The target is a Sua5/YciO/YrdC/YwlC family protein from Moraxella sp. Tifton1.

Target sequence: MQTLYLHPQNPQPRLLKQIANALNDAQLIIYPTQMGYAILSHMNAKNNLHKISTIHQIINTTHHTLLCRSLSEAAQYADINNQQFKIIKNQSNDIARFILSPTKQTPKYLNTKNAIGIHITNHPLTNALIDLLETPVVIHELHHEIIDTTTTYEIQENLSQHIDILVDAGTINPSPLSTKNLIE

Starting minibinder: MSEIQYESSMVMIDWDEDMLLEEIDNEASEEFMEEMKEAVEEGDFEKARELIKEFLKENKDNEDVKLVAESLMTIVDFMEKYFEEEEEEEELER

A model of the two together, with the target as the first chain:
């Protein structure tokens, strides 16, 4: 596992490009997000699920979740009607995953029983990375009650043989992601 | 926390099912997943492993099936270990 040190307020463009290239090469990374440190995978890297299965005991996830920069980006991968749009906009300050019906543009492996999770983020480091990728990313939450994710120490101890890159941006308090099912 | 671990394991099995059906969506694959999940839910982990091995044997030339089977075996082994640890803790508390 390689560790990259990313400044939380002034990220080096060279490091962001290195991280984006790693995702494009189907590498798994741990990256600072609005929820704290989480595992990111490229949307098209379906074989990364095998690696996630070897550590599933420390993953806190209930649905495949795409991390999107905006509602317009999310609408490419999930069907959003007018009522659902209003609900999502009214909860834009919440750290929430919305369960929606996937579109045909969503990779099939991310479609579990005609459902996908969408998280819309305004987190600066996450947006900077997705801007370089020009696609959403799959996010896998770490179970902060099983391992302490406020720093990278326990992340290194538990994940060093399973993750390709750890992006260390210092101490981050985890924030829980709520799930809101908007399907019917 | 053991309930959370069980739920996470079942979610990962569902994800392996989605990956498998993307590659070979047919009656045999659907029946395999249904029977394997039923065995896991009943706690019959030996049956679950037998089903996975048989399905892999029937699909040995498919790399995606190989990856899914390895993932399912890892999850089943973890779930069996979890149940064995619960039994050991009960015996020690006596």
């Amino acid at each position: 596992m390689q560790t990259l040190y990313l400044h939380p307020q002034n990220p080096q463009p060279r490091l962001l490009k290195q991280i984006a290239n790693a995702l494009n090469d189907a590498q798994l990374i741990i990256y600072p997000t609005q929820m704290g440190y989480a595992i990111l995978s490229h949307m098209n890297a379906k074989n990364n699920l095998h690696k996630i299965s070897t550590i599933h005991q420390i993953i806190n996830t209930t649905h495949h979740t795409l991390l999107c920069r905006s509602l317009s980006e999310a609408a490419q991968y999930a069907d959003i009607n007018n009522q659902q749009f209003k609900i999502i906009k009214n909860q834009s300050n919440d750290i929430a995953r919305f369960i929606l019906s996937p579109t045909k543009q969503t990779p099939k492996y991310l479609n579990t029983k005609n459902a996908i999770g969408i998280h819309i983020t305004n987190h600066p480091l996450t947006n900077a990375l997705i801007d370089l990728l020009e696609t959403p990313v799959v996010i896998h939450e770490l179970h902060h009650e099983i391992i302490d994710t406020t720093t990278t120490y326990e992340i290194q101890e538990n994940l060093s043989q399973h993750i390709d890159i750890l992006v260390d941006a210092g101490t981050i308090n985890p924030s829980p992601l709520s799930t809101k099912n908007l399907i019917e | 926390m053991s309930e959370i671990q069980y739920e996470s394991s079942m979610v990962m099995i569902d994800w392996d099912e989605d990956m498998l059906l993307e590659e070979i969506d047919n009656e045999a694959s659907e029946e395999f997943m249904e029977e394997m999940k039923e065995a896991v839910e009943e706690g019959d982990f030996e049956k679950a492993r037998e089903l996975i091995k048989e399905f892999l044997k029937e699909n040995k030339d498919n790399e995606d099936v190989k990856l899914v089977a390895e993932s399912l075996m890892t999850i089943v082994d973890f779930m069996e270990k979890y149940f064995e640890e619960e039994e050991e803790e009960e015996e020690l508390e006596r």

Every structure and binding outcome here is a computed prediction, not a measurement.

## Mutant 1: positions 12, 25 and 75

The binder changes are M12→F in helix 1, D25→K in a loop and I75→Y in helix 4. The starting design, our parent sequence, has no reliable placement on the target, so the old residues have no known partners. With these changes included, the binder is predicted to underperform the parent. Its placement is also uncertain, leaving no contacts to explain why.

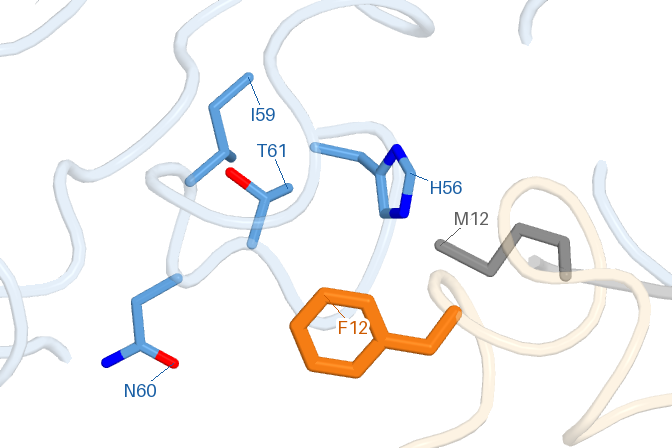
M12→F near target H56, I59, N60 and T61, with the old binder laid onto the new pose; old side chains are gray, new ones orange and target residues blue. Only one of the repeated predictions is pictured each time, with dashes for its possible hydrogen bonds; the text follows the consensus of the predictions, so the two can differ.

## Mutant 2: positions 9, 18 and 64

S9→A and D18→A remove polar groups from helix 1, while D64→S removes a charge from helix 4. The binder with these changes trails the parent in the prediction, and still has no dependable pose.

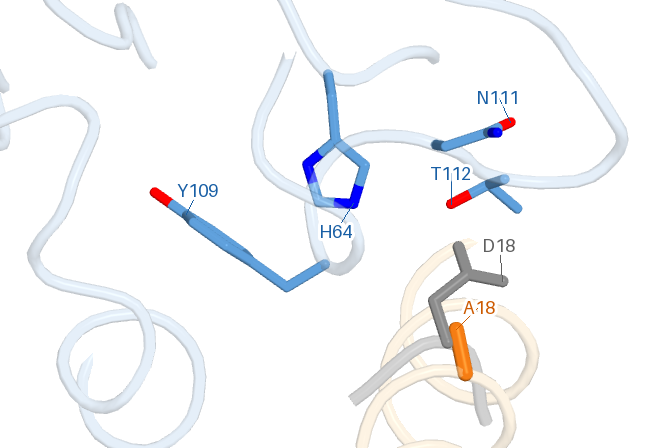
D18→A near target H64, Y109, N111 and T112.

## Mutant 3: positions 15, 22 and 23

In helix 1, W15→Y shrinks an aromatic side chain, and E22→N and E23→Q replace acids with neutral amides. So, this variant versus the parent: the variant is expected to bind more weakly. Neither docks convincingly, so the cause is unclear.

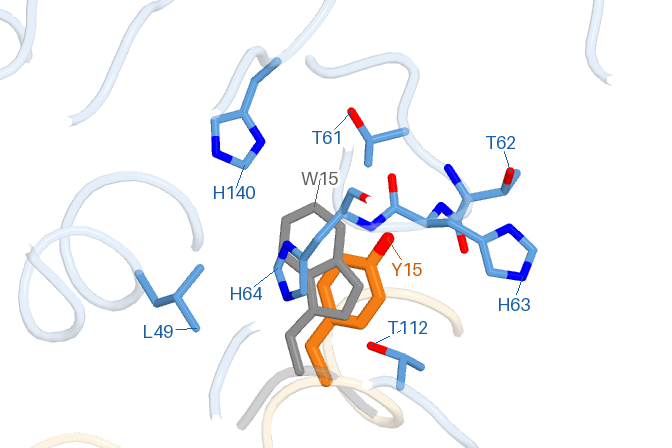
W15→Y near target L49, T61, H63, H64 and T112.

## Mutant 4: positions 5, 14 and 18

Q5→Y, D14→Y and D18→N give helix 1 more aromatic surface and less negative charge. With these in place, predicted binding tracks the parent closely. The pose remains unsettled, and we keep the parent.

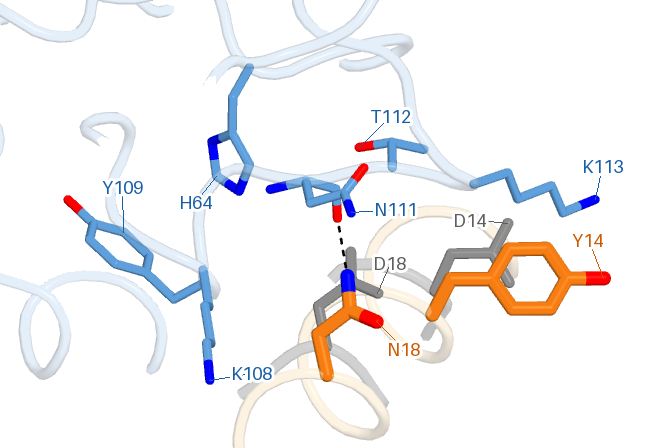
D18→N and D14→Y near target K108, Y109, T112 and K113.

## Mutant 5: positions 4, 23 and 25

I4→T makes the start of helix 1 more polar, while E23→M and D25→W put hydrophobic groups at its far end and in the following loop. The binder with this set is predicted to underperform the parent, again without a trustworthy interface.

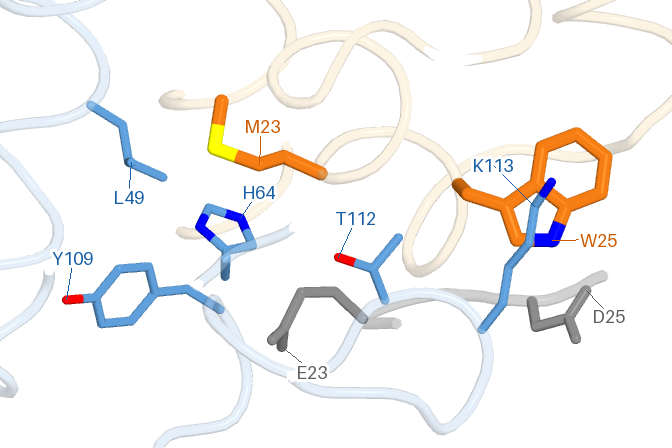
E23→M and D25→W with target L49, H64, Y109, T112 and K113, the old binder laid onto the new pose.

## Mutant 6: positions 12, 21 and 22

M12→V, L21→N and E22→I rearrange the greasy and polar side chains of helix 1. Against the parent, this variant has weaker computed binding. Its position on the target is too doubtful to suggest a reason.

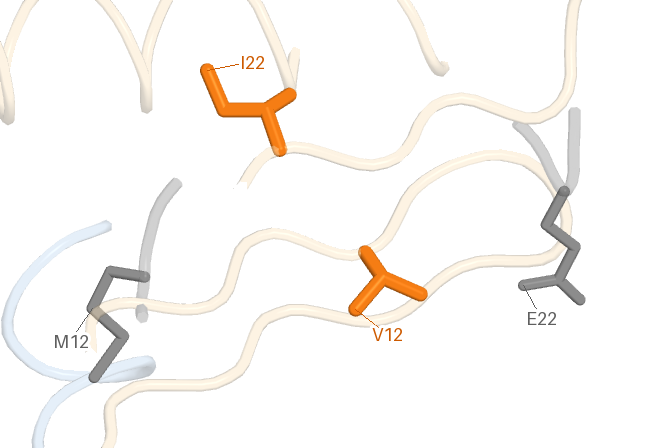
M12→V and E22→I, with the old binder laid onto the new pose and no target residue close enough to draw.

## Mutant 7: positions 5, 15 and 28

Q5→L adds a hydrophobic group to helix 1, W15→A strips away a large ring, and A28→E adds charge to helix 2. As long as these changes are included, the binder is expected to fall behind the parent. No clear binding mode emerges.

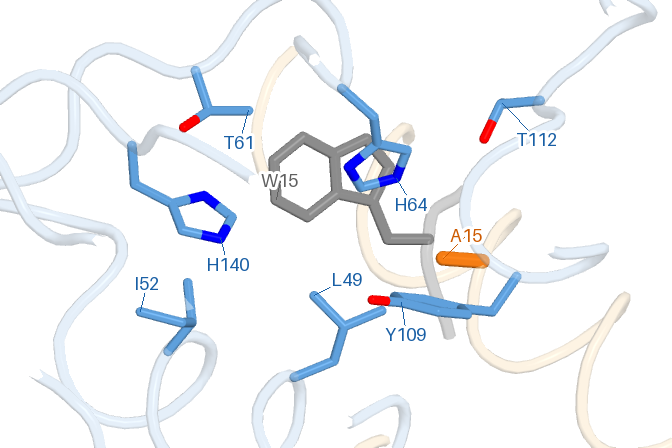
W15→A near target L49, I52, H64, Y109 and T112.

## Mutant 8: positions 1, 5 and 67

M1→F at the N-terminus, Q5→H in helix 1 and L67→F in helix 4 each introduce a ring. The binder carrying them underperforms the parent in the model. It too lacks a reliable pose, so the starting design remains the parent.

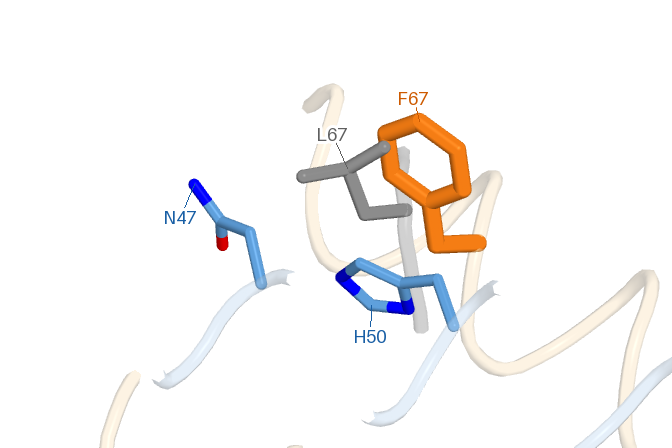
L67→F near target N47 and H50.

## Mutant 9: positions 16, 56 and 78

D16→F swaps an acid for an aromatic ring in helix 1, L56→K adds charge to helix 3, and F78→Y adds a hydroxyl in helix 4. None of the old residues has an established partner. So, this variant versus the parent: the variant is predicted to bind far more tightly, and it becomes the new parent.

There is now a credible pose. Binder F16 rests against target L49 and S53, and Y78 lies against target H56 and Q57, both on the same target helix. Binder K56 makes no consistent contact. A phenyl ring plausibly suits the leucine better than aspartate, which is costly to bury, though the credit belongs to the changes as a group.

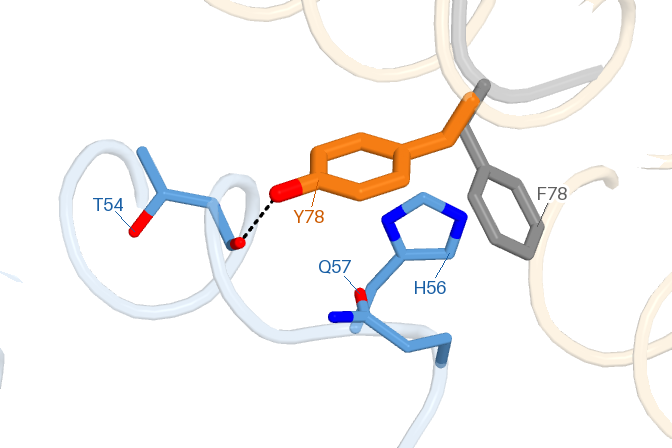
F78→Y near target T54, H56 and Q57.

## Mutant 10: positions 4, 15 and 74

The changes are I4→D, W15→Y and T74→L. In the new parent, I4 touches target H143, T74 touches target T54, and W15 nestles among target L49, T61, H63, H64, T112 and H140. With these changes included, predicted binding falls far below the parent's.

D4 loses steady contact, while L74 stays against T54. Y15 hydrogen bonds to the backbone of target H63 and H64 but no longer reaches T61 or H140. Binder F16 and L67 gain contacts with target H50, but L67 leaves target N47 and binder D64 loses a salt bridge to target K46. The losses may simply outweigh the new hydrogen bonds.

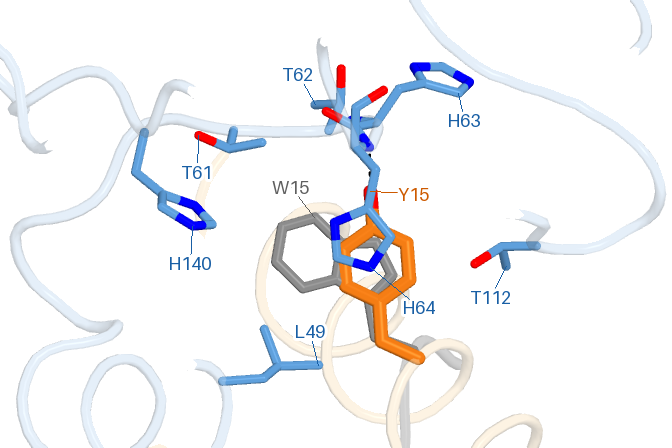
W15→Y among target L49, T61, H63, H64, T112 and H140.

## Mutant 11: positions 15, 70 and 75

W15→H puts a smaller, more polar ring at the same site, alongside E70→A and I75→M in helix 4. The parent's E70 only grazes target H50, while I75 sits against target S53 and H56. The binder with these changes is predicted to underperform the parent by a wide margin. The pose becomes unreliable, perhaps because packing is disturbed on both contacting helices at once.

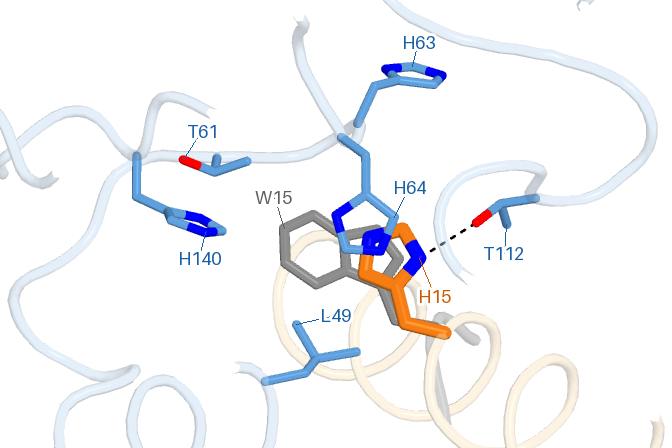
W15→H near target L49, T61, H63, H64, T112 and H140.

## Mutant 12: positions 12, 14 and 71

Here we have M12→I, D14→F and S71→P. In the parent, M12 lies against target I52, S53 and H56, D14 forms a salt bridge with target K113, and S71 hydrogen bonds to target H50. So, variant versus parent: the variant's modelled binding is far weaker.

No dependable pose survives. Proline is a natural suspect, since it lacks serine's hydroxyl and tends to kink helices. Branched isoleucine may also fit less well than flexible methionine.

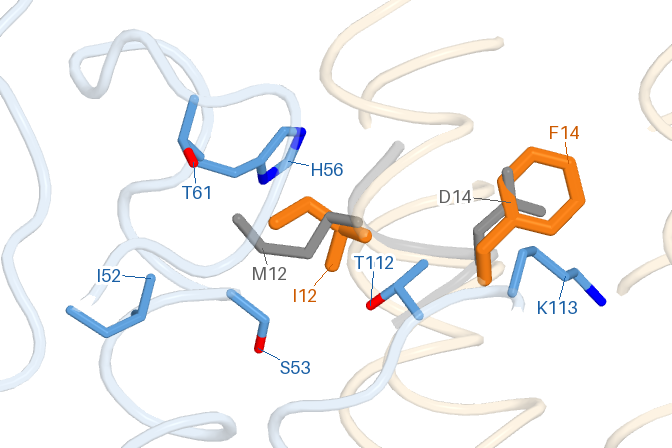
M12→I and D14→F near target I52, S53, H56, T112 and K113.

## Mutant 13: positions 1, 8 and 15

M1→I and S8→V accompany another W15→Y. The parent's M1 touches target I146, S8 hydrogen bonds to the backbone of target I59, and W15 sits between target L49, H64 and their neighbors. With this trio included, the binder is expected to lag far behind the parent.

I1 has no stable partner, and V8, with no hydroxyl to offer, merely brushes target H56 and I59. Y15 again bonds to the backbone of target H63 and H64 while losing T61 and H140. Tyrosine has now appeared here in three mutants with weaker predictions, though never alone.

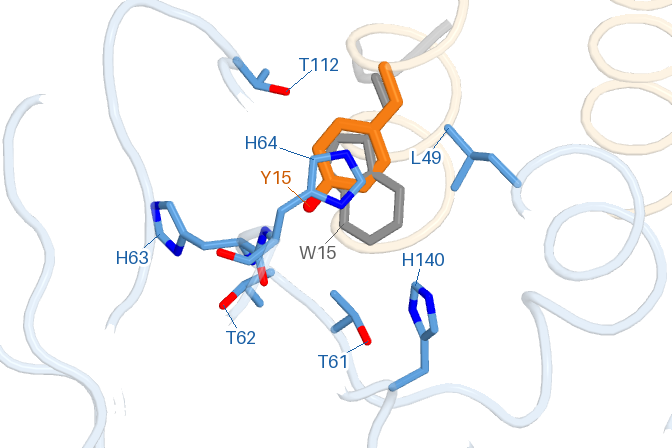
W15→Y beside target L49, T62, H63, H64 and T112.

## Mutant 14: positions 11, 15 and 68

V11→T and W15→S bring hydroxyls to helix 1, and V68→I lengthens a side chain in helix 4. In the parent, V11 touches target T61 and T62, W15 holds its broad patch around target H64, and V68 has no lasting target contact. The binder with these changes is predicted to outbind the parent by a wide margin, and takes over as parent.

The pose shifts. T11 hydrogen bonds to the backbone of target T62 and nestles against T62, H64 and T112. S15 hydrogen bonds to target H64 and the backbone of Y109, and I68 reaches target H50. Binder E7, D14 and F16 gain packing against target T62, T112 and H50, respectively. Meanwhile, binder M12 leaves target H56, D18 leaves target T112, and D14 gives up its salt bridge to target K113.

Small hydroxyl side chains probably let helix 1 settle against these polar loops. Shrinking position 15 may not suffice, since alanine accompanied a weaker prediction in the starting background, and serine's share cannot be separated from the other changes.

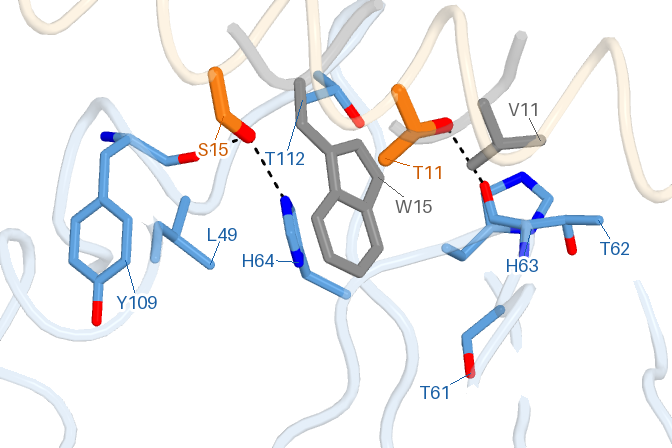
W15→S and V11→T near target T62, H64, Y109 and T112.

## Mutant 15: positions 74, 81 and 94

T74→H and K81→S fall in helix 4, and R94→N at the C-terminus. T74 only skims target S53 and T54, and the other two have no steady partners. So, this variant versus the parent: they are predicted to bind about the same, and the parent stays.

H74 lies against both target residues and hydrogen bonds to S53, while S81 and N94 remain unengaged. Binder S8 and S71 gain hydrogen bonds to the target's T61 backbone and S53, respectively, but T11 loses its packing against target T62. Exposed hydrogen bonds may add little because they replace bonds to water.

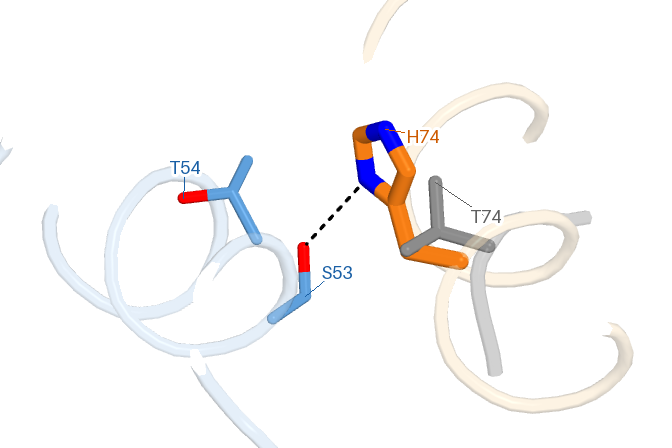
T74→H beside target S53 and T54.

## Mutant 16: positions 18, 19 and 74

T74→H returns with D18→V and M19→L. In the parent, D18 touches target K108, M19 spans target K46, H50 and Y109, and T74 skims target S53 and T54. With these changes included, computed binding stays close to the parent's, so none is kept.

V18 touches both K108 and Y109, whereas the shorter L19 retains only K46. H74 again meets S53 and T54. Binder D14 regains its salt bridge to target K113, and S71 bonds to target S53. Gains and losses may roughly cancel.

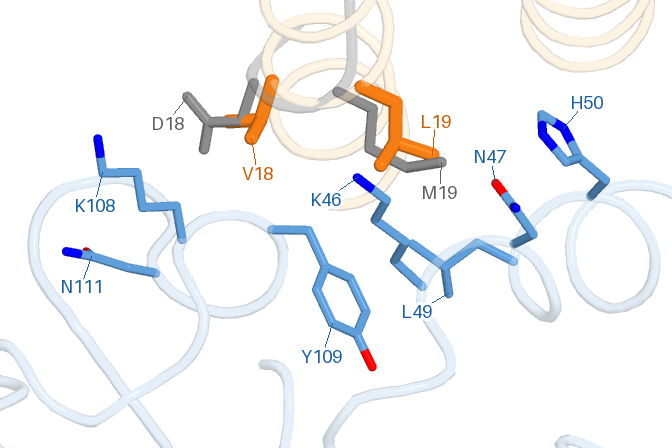
M19→L and D18→V near target K46, H50, K108 and Y109.

## Mutant 17: positions 7, 67 and 78

The changes are E7→R, L67→A and Y78→W. The parent's E7 touches target T62, L67 touches target H50, and Y78 lies against target H56 and Q57 while hydrogen bonding to N60. The binder with these changes roughly matches the parent in the prediction and does not replace it.

R7 still meets T62 despite the reversed charge. A67 stays against H50 and bonds to it through its own backbone. W78 keeps H56 and Q57, trading the N60 bond for one to the backbone of target S53. Each replacement preserves the main packing partners, which may explain the tolerance.

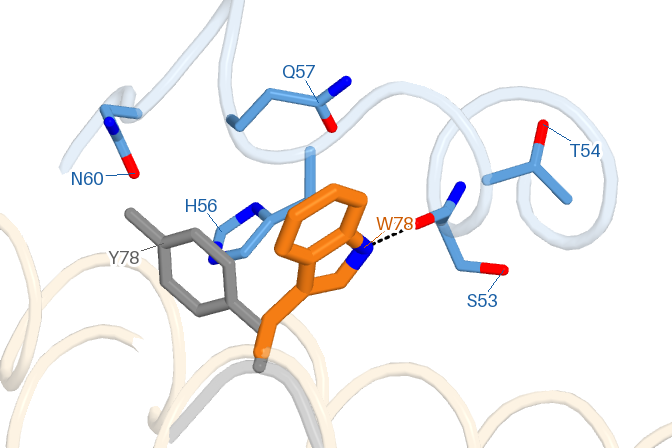
Y78→W near target S53, H56, Q57 and N60.

## Mutant 18: positions 11, 12 and 16

T11→A, M12→L and F16→Q all sit in helix 1. T11 bonds to the backbone of target T62 and touches H64 and T112, M12 meets target L49, I52 and S53, and F16 covers target L49, H50 and S53. So, variant versus parent: the variant is expected to bind far more weakly.

The model no longer places the binder reliably. Losing a hydroxyl and an aromatic ring while reshaping position 12 probably undermines the center of the interface, though no single change can be blamed.

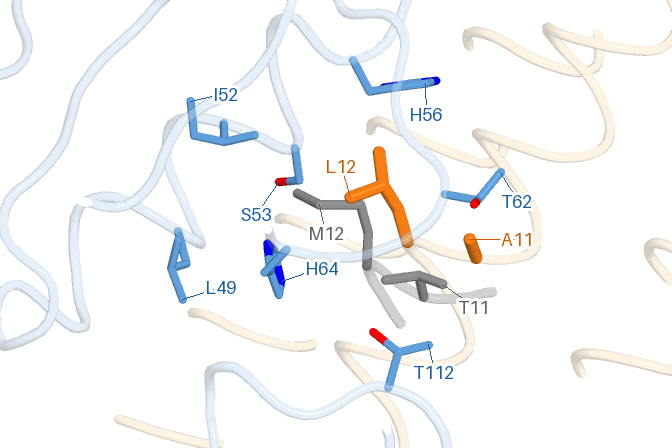
T11→A and M12→L near target L49, I52, S53, T62 and H64.

## What the target wants

The best design overall is mutant 14, which carries D16→F, L56→K and F78→Y along with V11→T, W15→S and V68→I. It has a confident modelled interface and is predicted to bind far better than the start.

Final sequence: MSEIQYESSMTMIDSFEDMLLEEIDNEASEEFMEEMKEAVEEGDFEKARELIKEFKKENKDNEDVKLIAESLMTIVDYMEKYFEEEEEEEELER

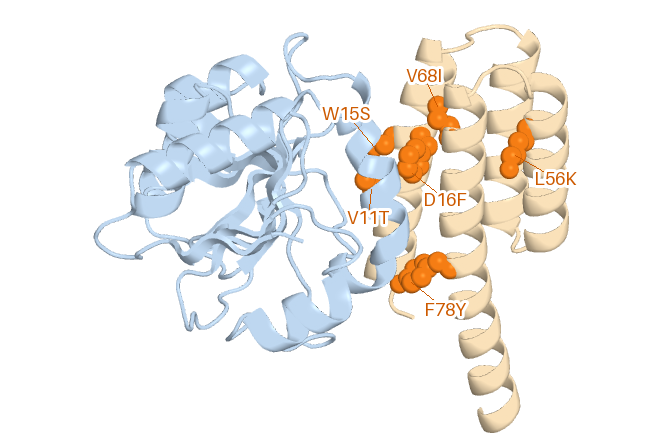
The final complex, with the target pale blue, the binder pale orange and side chains that differ from the start as orange spheres.

The predictions favor a binder whose helix 1 pairs hydrophobic packing with small polar side chains. Binder M12 and F16 cover the target helix around L49 and S53, with M19 reaching target H50 and Y109. Beside them, the small hydroxyl residues S8, T11 and S15 hydrogen bond to target N60, T62, H64 and Y109. Binder S9 bonds to target H56, and E22 pairs with target K46.

From helix 4, the models favor hydrophobic I68 and hydrogen-bonding S71 at target H50, I75 against target S53 and H56, and tyrosine or tryptophan at 78 against target H56 and Q57. Binder positions 7, 18, 67, 74, 81 and 94 appear more forgiving.

The predictions argue against replacing M12, putting glutamine at 16 or proline at 71, removing the hydroxyls at 8 and 11, and using tyrosine or histidine at 15. Each of these was tried only alongside other changes, so the evidence is stronger for the combinations than for any one residue.